The target is a bacterial acetoacetate decarboxylase.

Target sequence: MANQVSGRFSPENFGFTMPVSNPPIDRPPYYFRNVESMSFVYETSTEAAASILPQGLMLPEKNATALVTFNRFHFSTVGCYNEAIFGINCFWEGEAVIYYDTILVDNEVGLITGREPYGFGKLFANIKFERENNLIVAYAERPTGKRLVTGVVRPRDLLQPGPSAPAVTLKVIPSPEEGAPPEVCELVMVRTEKSTVTGSDGKVEAFTGPGNVSFDSDSVLNPCFKLPVEKMVRASWGYYNFTLPYGKVLKRYPPCVAATCDVNGVPRA

Starting minibinder sequence: SRIEKRYKELKKLVEENPSLLRYKKPVKKRKNLKNAEKFKKSLRTYLYVLGYSVKEEDFEEILDILEKVFEELE

Predicted starting complex, target first:
Amino acid sequence: MANQVSGRFSPENFGFTMPVSNPPIDRPPYYFRNVESMSFVYETSTEAAASILPQGLMLPEKNATALVTFNRFHFSTVGCYNEAIFGINCFWEGEAVIYYDTILVDNEVGLITGREPYGFGKLFANIKFERENNLIVAYAERPTGKRLVTGVVRPRDLLQPGPSAPAVTLKVIPSPEEGAPPEVCELVMVRTEKSTVTGSDGKVEAFTGPGNVSFDSDSVLNPCFKLPVEKMVRASWGYYNFTLPYGKVLKRYPPCVAATCDVNGVPRA
Amino acid sequence: SRIEKRYKELKKLVEENPSLLRYKKPVKKRKNLKNAEKFKKSLRTYLYVLGYSVKEEDFEEILDILEKVFEELE
């Protein structure tokens, strides 16, 4: 006798992401309100930046700029968590954009939301915001107890808001099959909708001032920290709203055989 | 004057960041460009990245000054 029942969970009922029967996130857009943000823009080595930047993105011939942005999310449709973004200011077909190399987060939903819809390269870290007198401090540890990056700003002047640049990331999803090329290997652009929070007096709730960012330890497991801080351009602290909409695929890279070397040149036994 | 101060600041910025010269043609031809708003946002964004903040309402004045700076530095 046939003592079997066919599975009845059909593709039209699969959820947006995994686990497909009860996904942890919905489709875009994602809304973030009153995000506390610290941003450190600095000049870095053009050579070092070029070594990380995917083909198709362009740098100025000198004085490349990078950023470290710490965000604290208190009120969002994807939860409450902290993050640190490591990015490179660059150009896509003449448009100023920010390539996000690495994002550290301290929450699973934040990680999933970045990785699956967009391909943001998110890793877990311990991320803290602190206040000591008139200094605003943020830092990230990976692992907990080993500080990788610290940002400090002393707020002084009202921020003169600039336009927001689109985010660009490299989305790579490997194949489960041995020897197969990646299932996805593409640049993705996300045009965030960002606005500065204003107070009751009509002034922006954001400030610039003296500040710096420092990379407090080396780690061969975190190569994104190879971008030295040669000159601070701007340090800021304030509150923003933003929305993450659906993204756009800019470029699909052709399939290629993955390198056989492991991370950082350590041979496999 | 304010305009003279901005001229000196922008001239120094362009001298230190020669990649700004990529905007020479679009700035000169901006009244005839189909996508003038796209290049203006890109330029304003890049200036902001370089640490030069300007109000959106003042940006046309900045473009006029940059046009003169680019001509002088040619």
């Amino acid at each position: 006798m046939a003592n079997q029942v066919s599975g009845r969970f059909s593709p039209e009922n699969f959820g947006f992401t995994m686990p497909v029967s009860n996904p942890p996130i919905d489709r875009p857009p994602y809304y973030f309100r009153n995000v506390e943000s610290m941003s450190f823009v600095y000049e870095t080595s053009t050579e070092a930046a070029a070594s990380i930047l995917p083909q198709g993105l362009m740098l100025p011939e000198k004085n490349a700029t990078a950023l470290v942005t710490f965000n604290r999310f208190h009120f969002s449709t994807v939860g409450c968590y902290n993050e640190a973004i490591f990015g490179i200011n660059c150009f896509w077909e003449g448009e100023a954009v920010i390539y996000y190399d690495t994002i550290l987060v301290d929450n699973e939903v934040g990680l999933i939301t970045g990785r699956e819809p967009y391909g943001f390269g998110k890793l877990f870290a311990n991320i803290k915001f602190e206040r000591e007198n008139n200094l605003i401090v943020a830092y990230a540890e990976r692992p907990t107890g080993k500080r990788l990056v610290t940002g400090v700003v002393r707020p002084r002047d009202l921020l003169q808001p600039g336009p927001s640049a689109p985010a660009v990331t490299l989305k790579v999803i490997p194949s489960p099959e041995e020897g197969a090329p990646p299932e996805v290997c593409e640049l993705v652009m996300v045009r965030t909708e960002k606005s500065t929070v204003t107070g009751s007096d009509g002034k922006v709730e954001a400030f610039t001032g003296p500040g710096n960012v420092s990379f407090d330890s080396d780690s061969v497991l975190n190569p994104c920290f190879k971008l030295p801080v040669e000159k601070m351009v701007r340090a800021s602290w304030g509150y923003y709203n933003f929305t993450l909409p659906y993204g756009k695929v800019l470029k699909r890279y052709p399939p290629c055989v993955a390198a056989t070397c492991d991370v950082n040149g350590v041979p496999r036994a | 004057s304010r305009i003279e101060k901005r001229y000196k600041e922008l001239k120094k910025l362009v001298e230190e960041n020669p990649s700004l010269l990529r905007y020479k043609k679009p700035v000169k031809k901006r009244k005839n460009l189909k996508n003038a708003e796209k290049f203006k946002k890109s330029l304003r964004t890049y200036l902001y990245v370089l640490g030069y903040s300007v109000k959106e309402e003042d940006f046309e004045e900045i473009l006029d000054i940059l046009e003169k700076v680019f001509e002088e530095l040619e």

All structures and binding outcomes here are computed predictions, and none has been measured in an experiment.

The first mutant carries K55R, and the calculation disfavors it. The binder's Lys55 sits in the loop after helix 3 and rests against the target's Gln160. Arginine keeps the positive charge but ends in a broad, flat guanidinium group instead of a small amine. The mutant has no reliably predicted binding geometry, so there are no new contacts from which to read a cause. The starting sequence remains the working design.

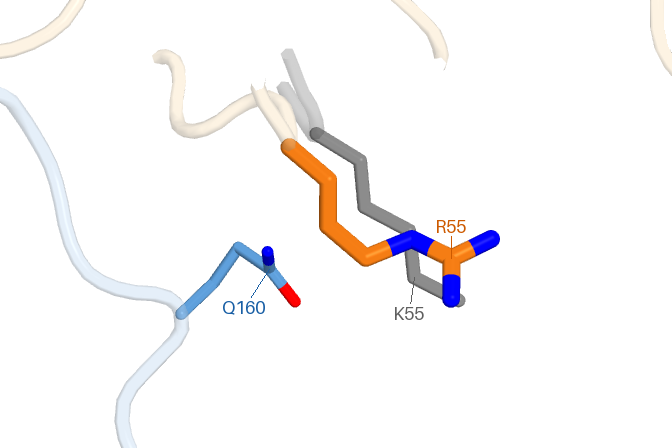
K55R beside the target's Gln160, with the old side chain in gray, the new one in orange and target residues in blue, as in all the close-ups. In every panel, a dashed line is a polar contact in that particular model; the description keeps to bonds found in a majority of the models.

Next comes R44W, in the binder's helix 3, and the modelled interaction gets much stronger. Arg44 lies against Pro163 in a target loop, whereas Trp44 covers both Pro163 and its neighbor Gly162. Proline offers a nonpolar ring and glycine leaves its backbone exposed, so together they make a good resting place for a flat aromatic group. The indole probably fits this surface better than a flexible, charged arginine does. R44W joins the working design.

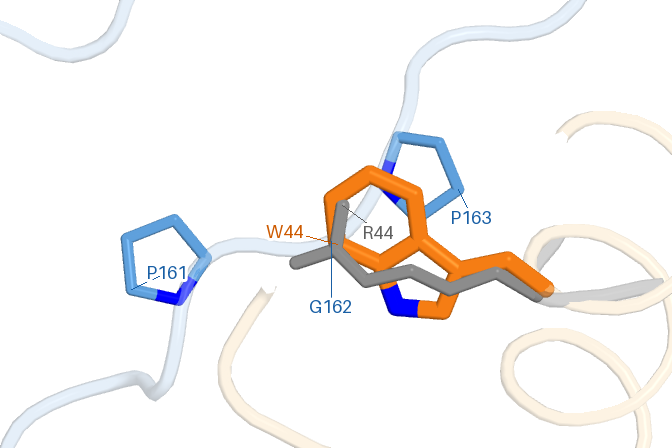
R44W with the target's Pro161, Gly162 and Pro163.

Y52E, in the loop after helix 3, is strongly disfavored by the calculation. The binder's Tyr52 has no consistent contact with the target, and Glu52 only grazes the target's Arg234, despite their opposite charges. Most of the changes occur elsewhere. The binder's Glu16, Pro18 and Ser19 lose their respective contacts with the target's Asn63, Lys62 and Pro60. In return, Ser19 gains hydrogen bonds to the target's Glu61, and the binder's Thr45 reaches Pro163. Such scattered changes suggest that the binder shifts, perhaps because the tyrosine supports its fold. Tyr52 stays.

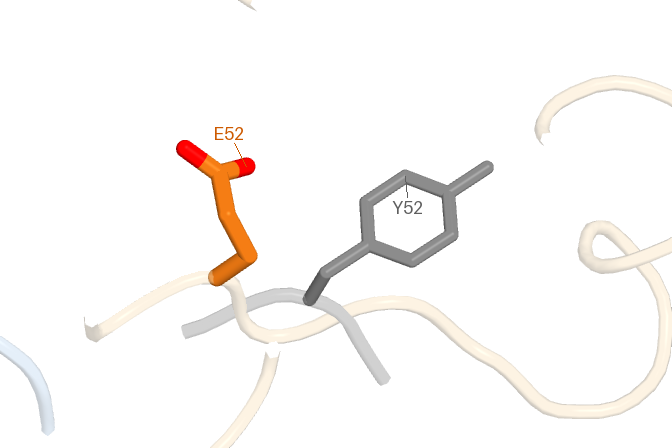
Y52E, with no target residue near enough to be drawn.

With S53R, in the same binder loop, the modelled interaction becomes much weaker. Ser53 sits against the target's Gln160, while the arginine mutant cannot be placed on the target with confidence. A long, positive side chain may be too bulky here, or may be repelled by the target's nearby Arg234, but no contacts are available to confirm either idea. The working design keeps its serine.

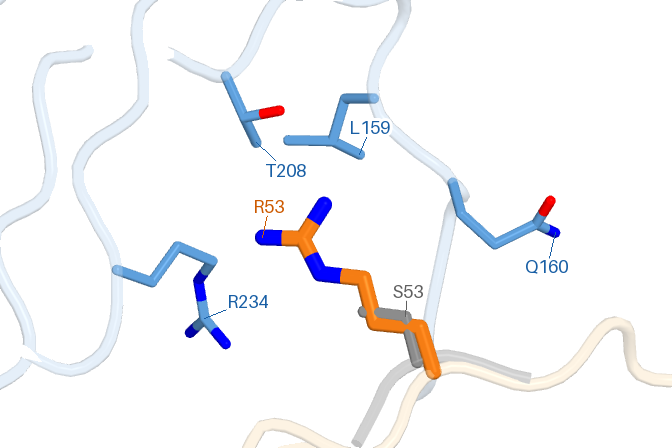
S53R with the target's Leu159, Gln160, Thr208 and Arg234.

The next mutant combines T45V and V49T in helix 3, and the calculation favors the pair. Threonine and valine have nearly the same shape, with a hydroxyl in one where the other has a methyl, so the mutations effectively move a polar group one turn along the helix. The binder's Thr45 touches only the target's Ala96, whereas Val45 also reaches Pro163 and Ala165, a nonpolar cluster that should suit it. The binder's Val49 touches the target's Thr65 and Asn89, and Thr49 retains only the polar Asn89. Better packing at position 45 is a plausible reason for the gain, but neither mutation is tested alone, so neither can take the credit. Both are carried forward.

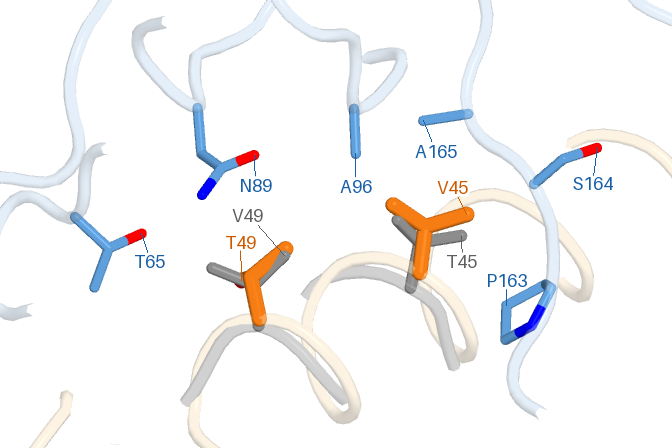
T45V and V49T with the target's Thr65, Asn89, Ala96, Pro163, Ser164 and Ala165.

E16N, in the binder's helix 1, leaves the modelled interaction essentially unchanged. Glu16 and Asn16 both form a hydrogen bond to the target's Asn63 through their own backbone. That bond does not involve the binder's side chain, which probably explains why shortening it and removing its charge matter so little. The working design retains Glu16.

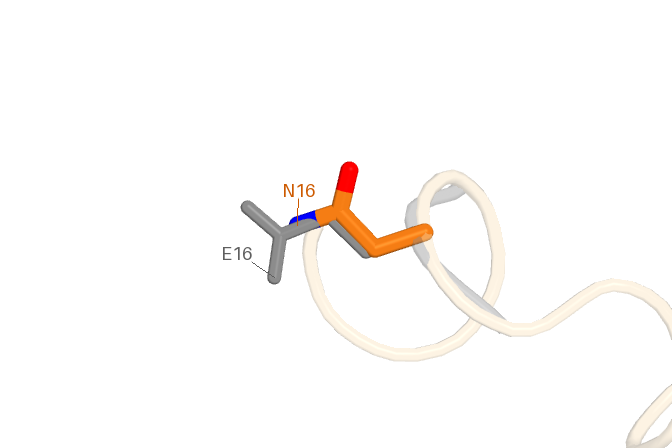
E16N, with no target residue close enough to appear.

K55R is now made on the working design containing Trp44, Val45 and Thr49, and the calculation is about indifferent to it. Arg55 leans on the target's Gln160 just as Lys55 does. The same mutation is disfavored in the starting sequence, so arginine cannot simply be unsuitable at this position. Perhaps the revised helix 3 holds the binder steadily enough to tolerate it. With nothing gained, Lys55 stays.

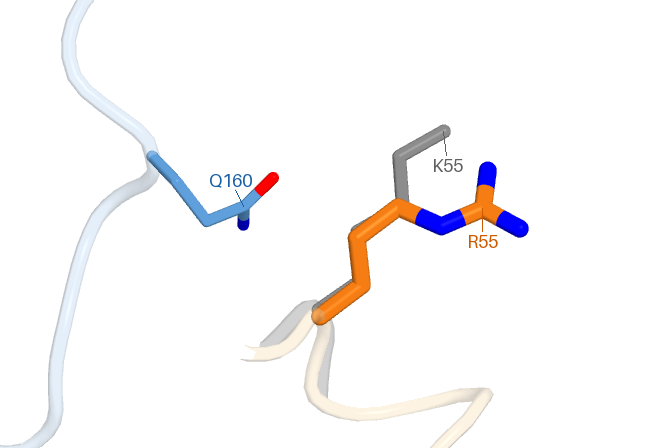
K55R in the updated binder, next to the target's Gln160.

The calculation strongly disfavors Y48K, in helix 3. The binder's Tyr48 lies against the target's Gly162, Pro163 and Arg234, and its backbone forms a hydrogen bond with Arg234. Lys48 trades all of this for a hydrogen bond to the backbone of Pro163, and it brings a positive charge close to the positive Arg234. Lost aromatic packing and charge repulsion probably both contribute, and the new hydrogen bond does not make up for them. The mutation is dropped.

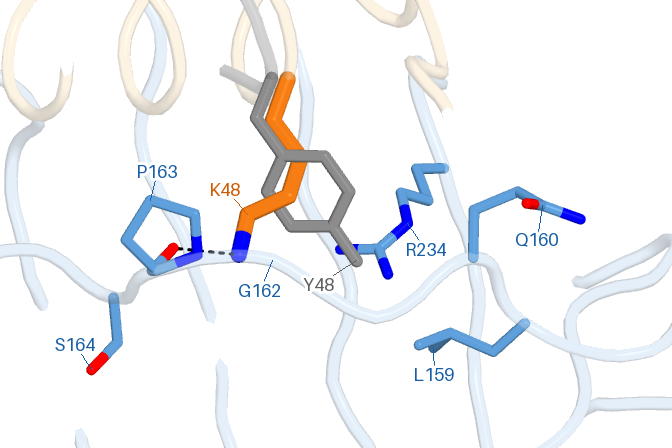
Y48K with the target's Leu159, Gln160, Gly162, Pro163, Ser164 and Arg234.

R22Y in helix 2 and S42F in helix 3 arrive together, and the modelled interaction weakens sharply. The binder's Arg22 only brushes the target's Phe91 and Gly94, and Tyr22 makes no lasting contact at all. The binder's Ser42 forms hydrogen bonds to the backbone of the target's Gly94 and Ala96 while resting on Glu95. Phe42 still touches Gly94 and Glu95, but it has no hydroxyl to make those bonds. Their loss is a likely cause, although this double mutant cannot separate the two positions. Neither mutation is kept.

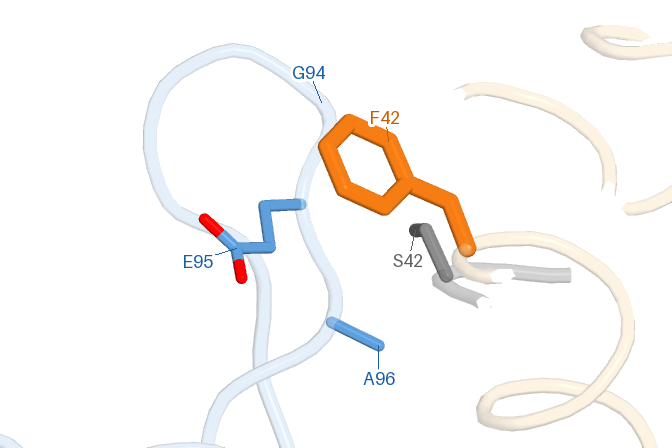
S42F with the target's Gly94, Glu95 and Ala96.

R22M, made alone in helix 2, is favored by the calculation. Where Arg22 skims the target's Phe91 and Gly94, Met22 settles against both. Methionine is flexible and nonpolar, and its sulfur often interacts well with aromatic rings, so it plausibly suits this patch better than a charged side chain. A salt bridge also appears between the binder's Lys38 and the target's Glu95, so part of the benefit may be indirect. The working design takes on Met22.

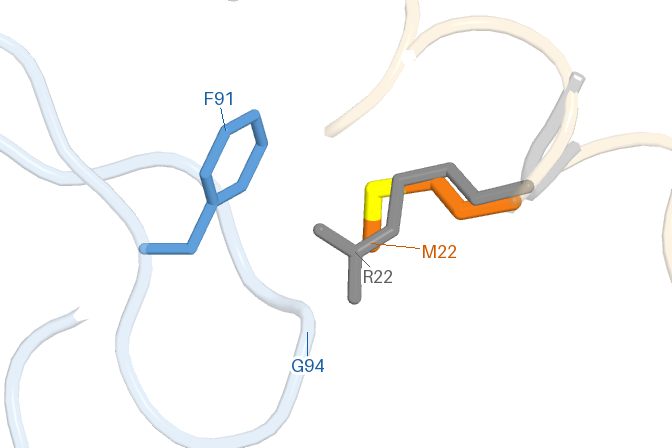
R22M with the target's Phe91 and Gly94.

S19A, also in helix 2, makes no appreciable difference to the modelled interaction. The binder's Ser19 touches the target's Pro60 and forms a hydrogen bond to the backbone of Glu61. Ala19 keeps the Pro60 contact and gives up the bond. A hydrogen bond can be worth little when water would satisfy both partners equally well, which may be the case here. Ser19 is retained.

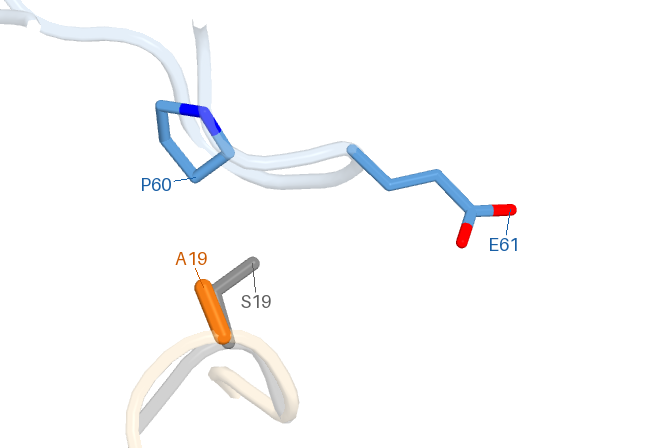
S19A with the target's Pro60 and Glu61.

The modelled interaction gets weaker with V54G, in the loop after helix 3. The binder's Val54 makes only glancing contact with the target's Gln160 and Pro161, and Gly54 keeps just the light touch on Gln160. The neighboring Ser53 even gains a hydrogen bond to the target's Arg234, so the contacts do not readily explain the result. Glycine allows many more backbone conformations than valine, and a looser loop may be more costly to hold in place. Val54 remains.

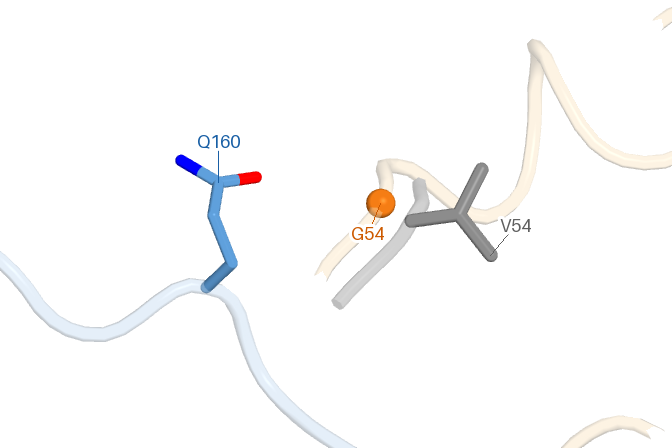
V54G beside the target's Gln160.

S42K, in helix 3, is heavily disfavored by the calculation. The binder's Ser42 sits close enough to bond with the backbone of the target's Gly94 and Ala96, and with lysine in its place no dependable binding geometry is predicted. The target's adjacent Glu95 might seem to invite a positive charge, but a long side chain probably cannot fit where the small hydroxyl does. This single mutation shows that position 42 is sensitive on its own, in keeping with the suspicion about S42F. The serine stays.

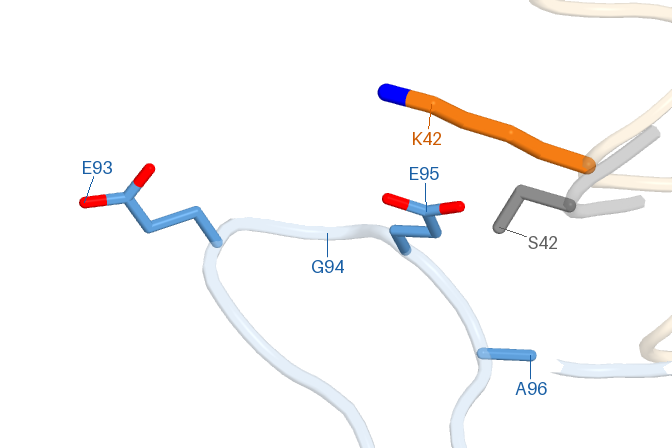
S42K with the target's Glu93, Gly94, Glu95 and Ala96.

Y48T, in the same helix, weakens the modelled interaction. Thr48 only just reaches the target's Arg234, losing the tyrosine's packing against Gly162 and Pro163 and its backbone hydrogen bond. Other binder residues adjust: Trp44 picks up contact with the target's Gly162 and Val45 with Ser164, while Ser42 loses its bond to Gly94 and Ser53 leaves Gln160. Since both lysine and threonine fall short, the aromatic ring appears to matter. The milder penalty for threonine may reflect its lack of positive charge, although the two mutants come from different working designs. Tyr48 is kept.

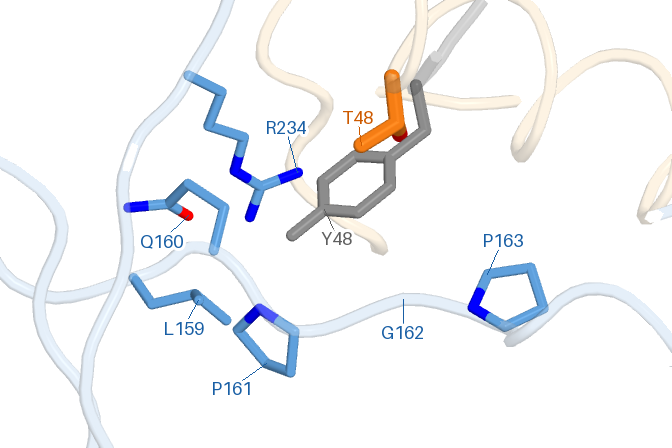
Y48T with the target's Leu159, Gln160, Pro161, Gly162, Pro163 and Arg234.

The best design overall carries R22M, R44W, T45V and V49T. The calculation strongly favors it over the starting sequence, and its interface is predicted with confidence.

Final sequence: SRIEKRYKELKKLVEENPSLLMYKKPVKKRKNLKNAEKFKKSLWVYLYTLGYSVKEEDFEEILDILEKVFEELE

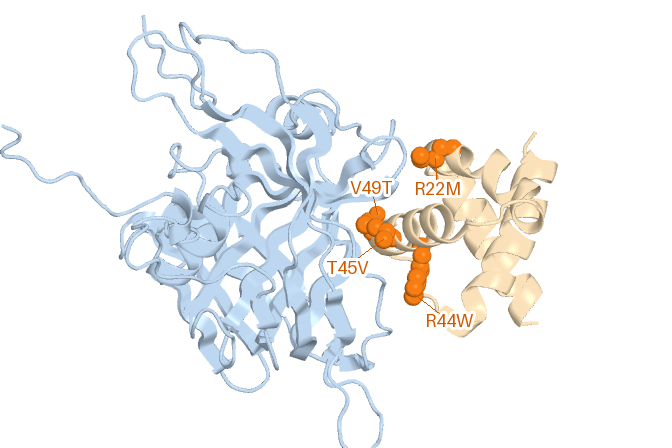
The whole final complex, with the target in pale blue, the binder in pale orange and the side chains that differ from the start as orange spheres.

Against this target, the predictions favor a binder whose helix 3 presents aromatic and small nonpolar side chains to the target loop around Pro163. That means tryptophan at binder position 44 and tyrosine at 48, which also meets the target's Arg234. Valine at 45, among the target's Ala96, Pro163 and Ala165, is favored as a pair with threonine at 49, beside Asn89. Binder position 42 does best with serine, whose small hydroxyl reaches the target's backbone at Gly94 and Ala96. On helix 2, methionine at 22 is preferred to arginine against the target's Phe91, and it comes with a salt bridge from the binder's Lys38 to Glu95. Binder positions 16 and 19 tolerate the modest changes tried, while arginine at 55 is neutral at best.

The predictions argue against long or bulky side chains at binder position 42, arginine at 53, and losing the ring at 48, especially for a positive charge beside the target's Arg234. They also favor keeping the binder's Tyr52 and Val54, which have little direct contact with the target but may hold their loop in shape.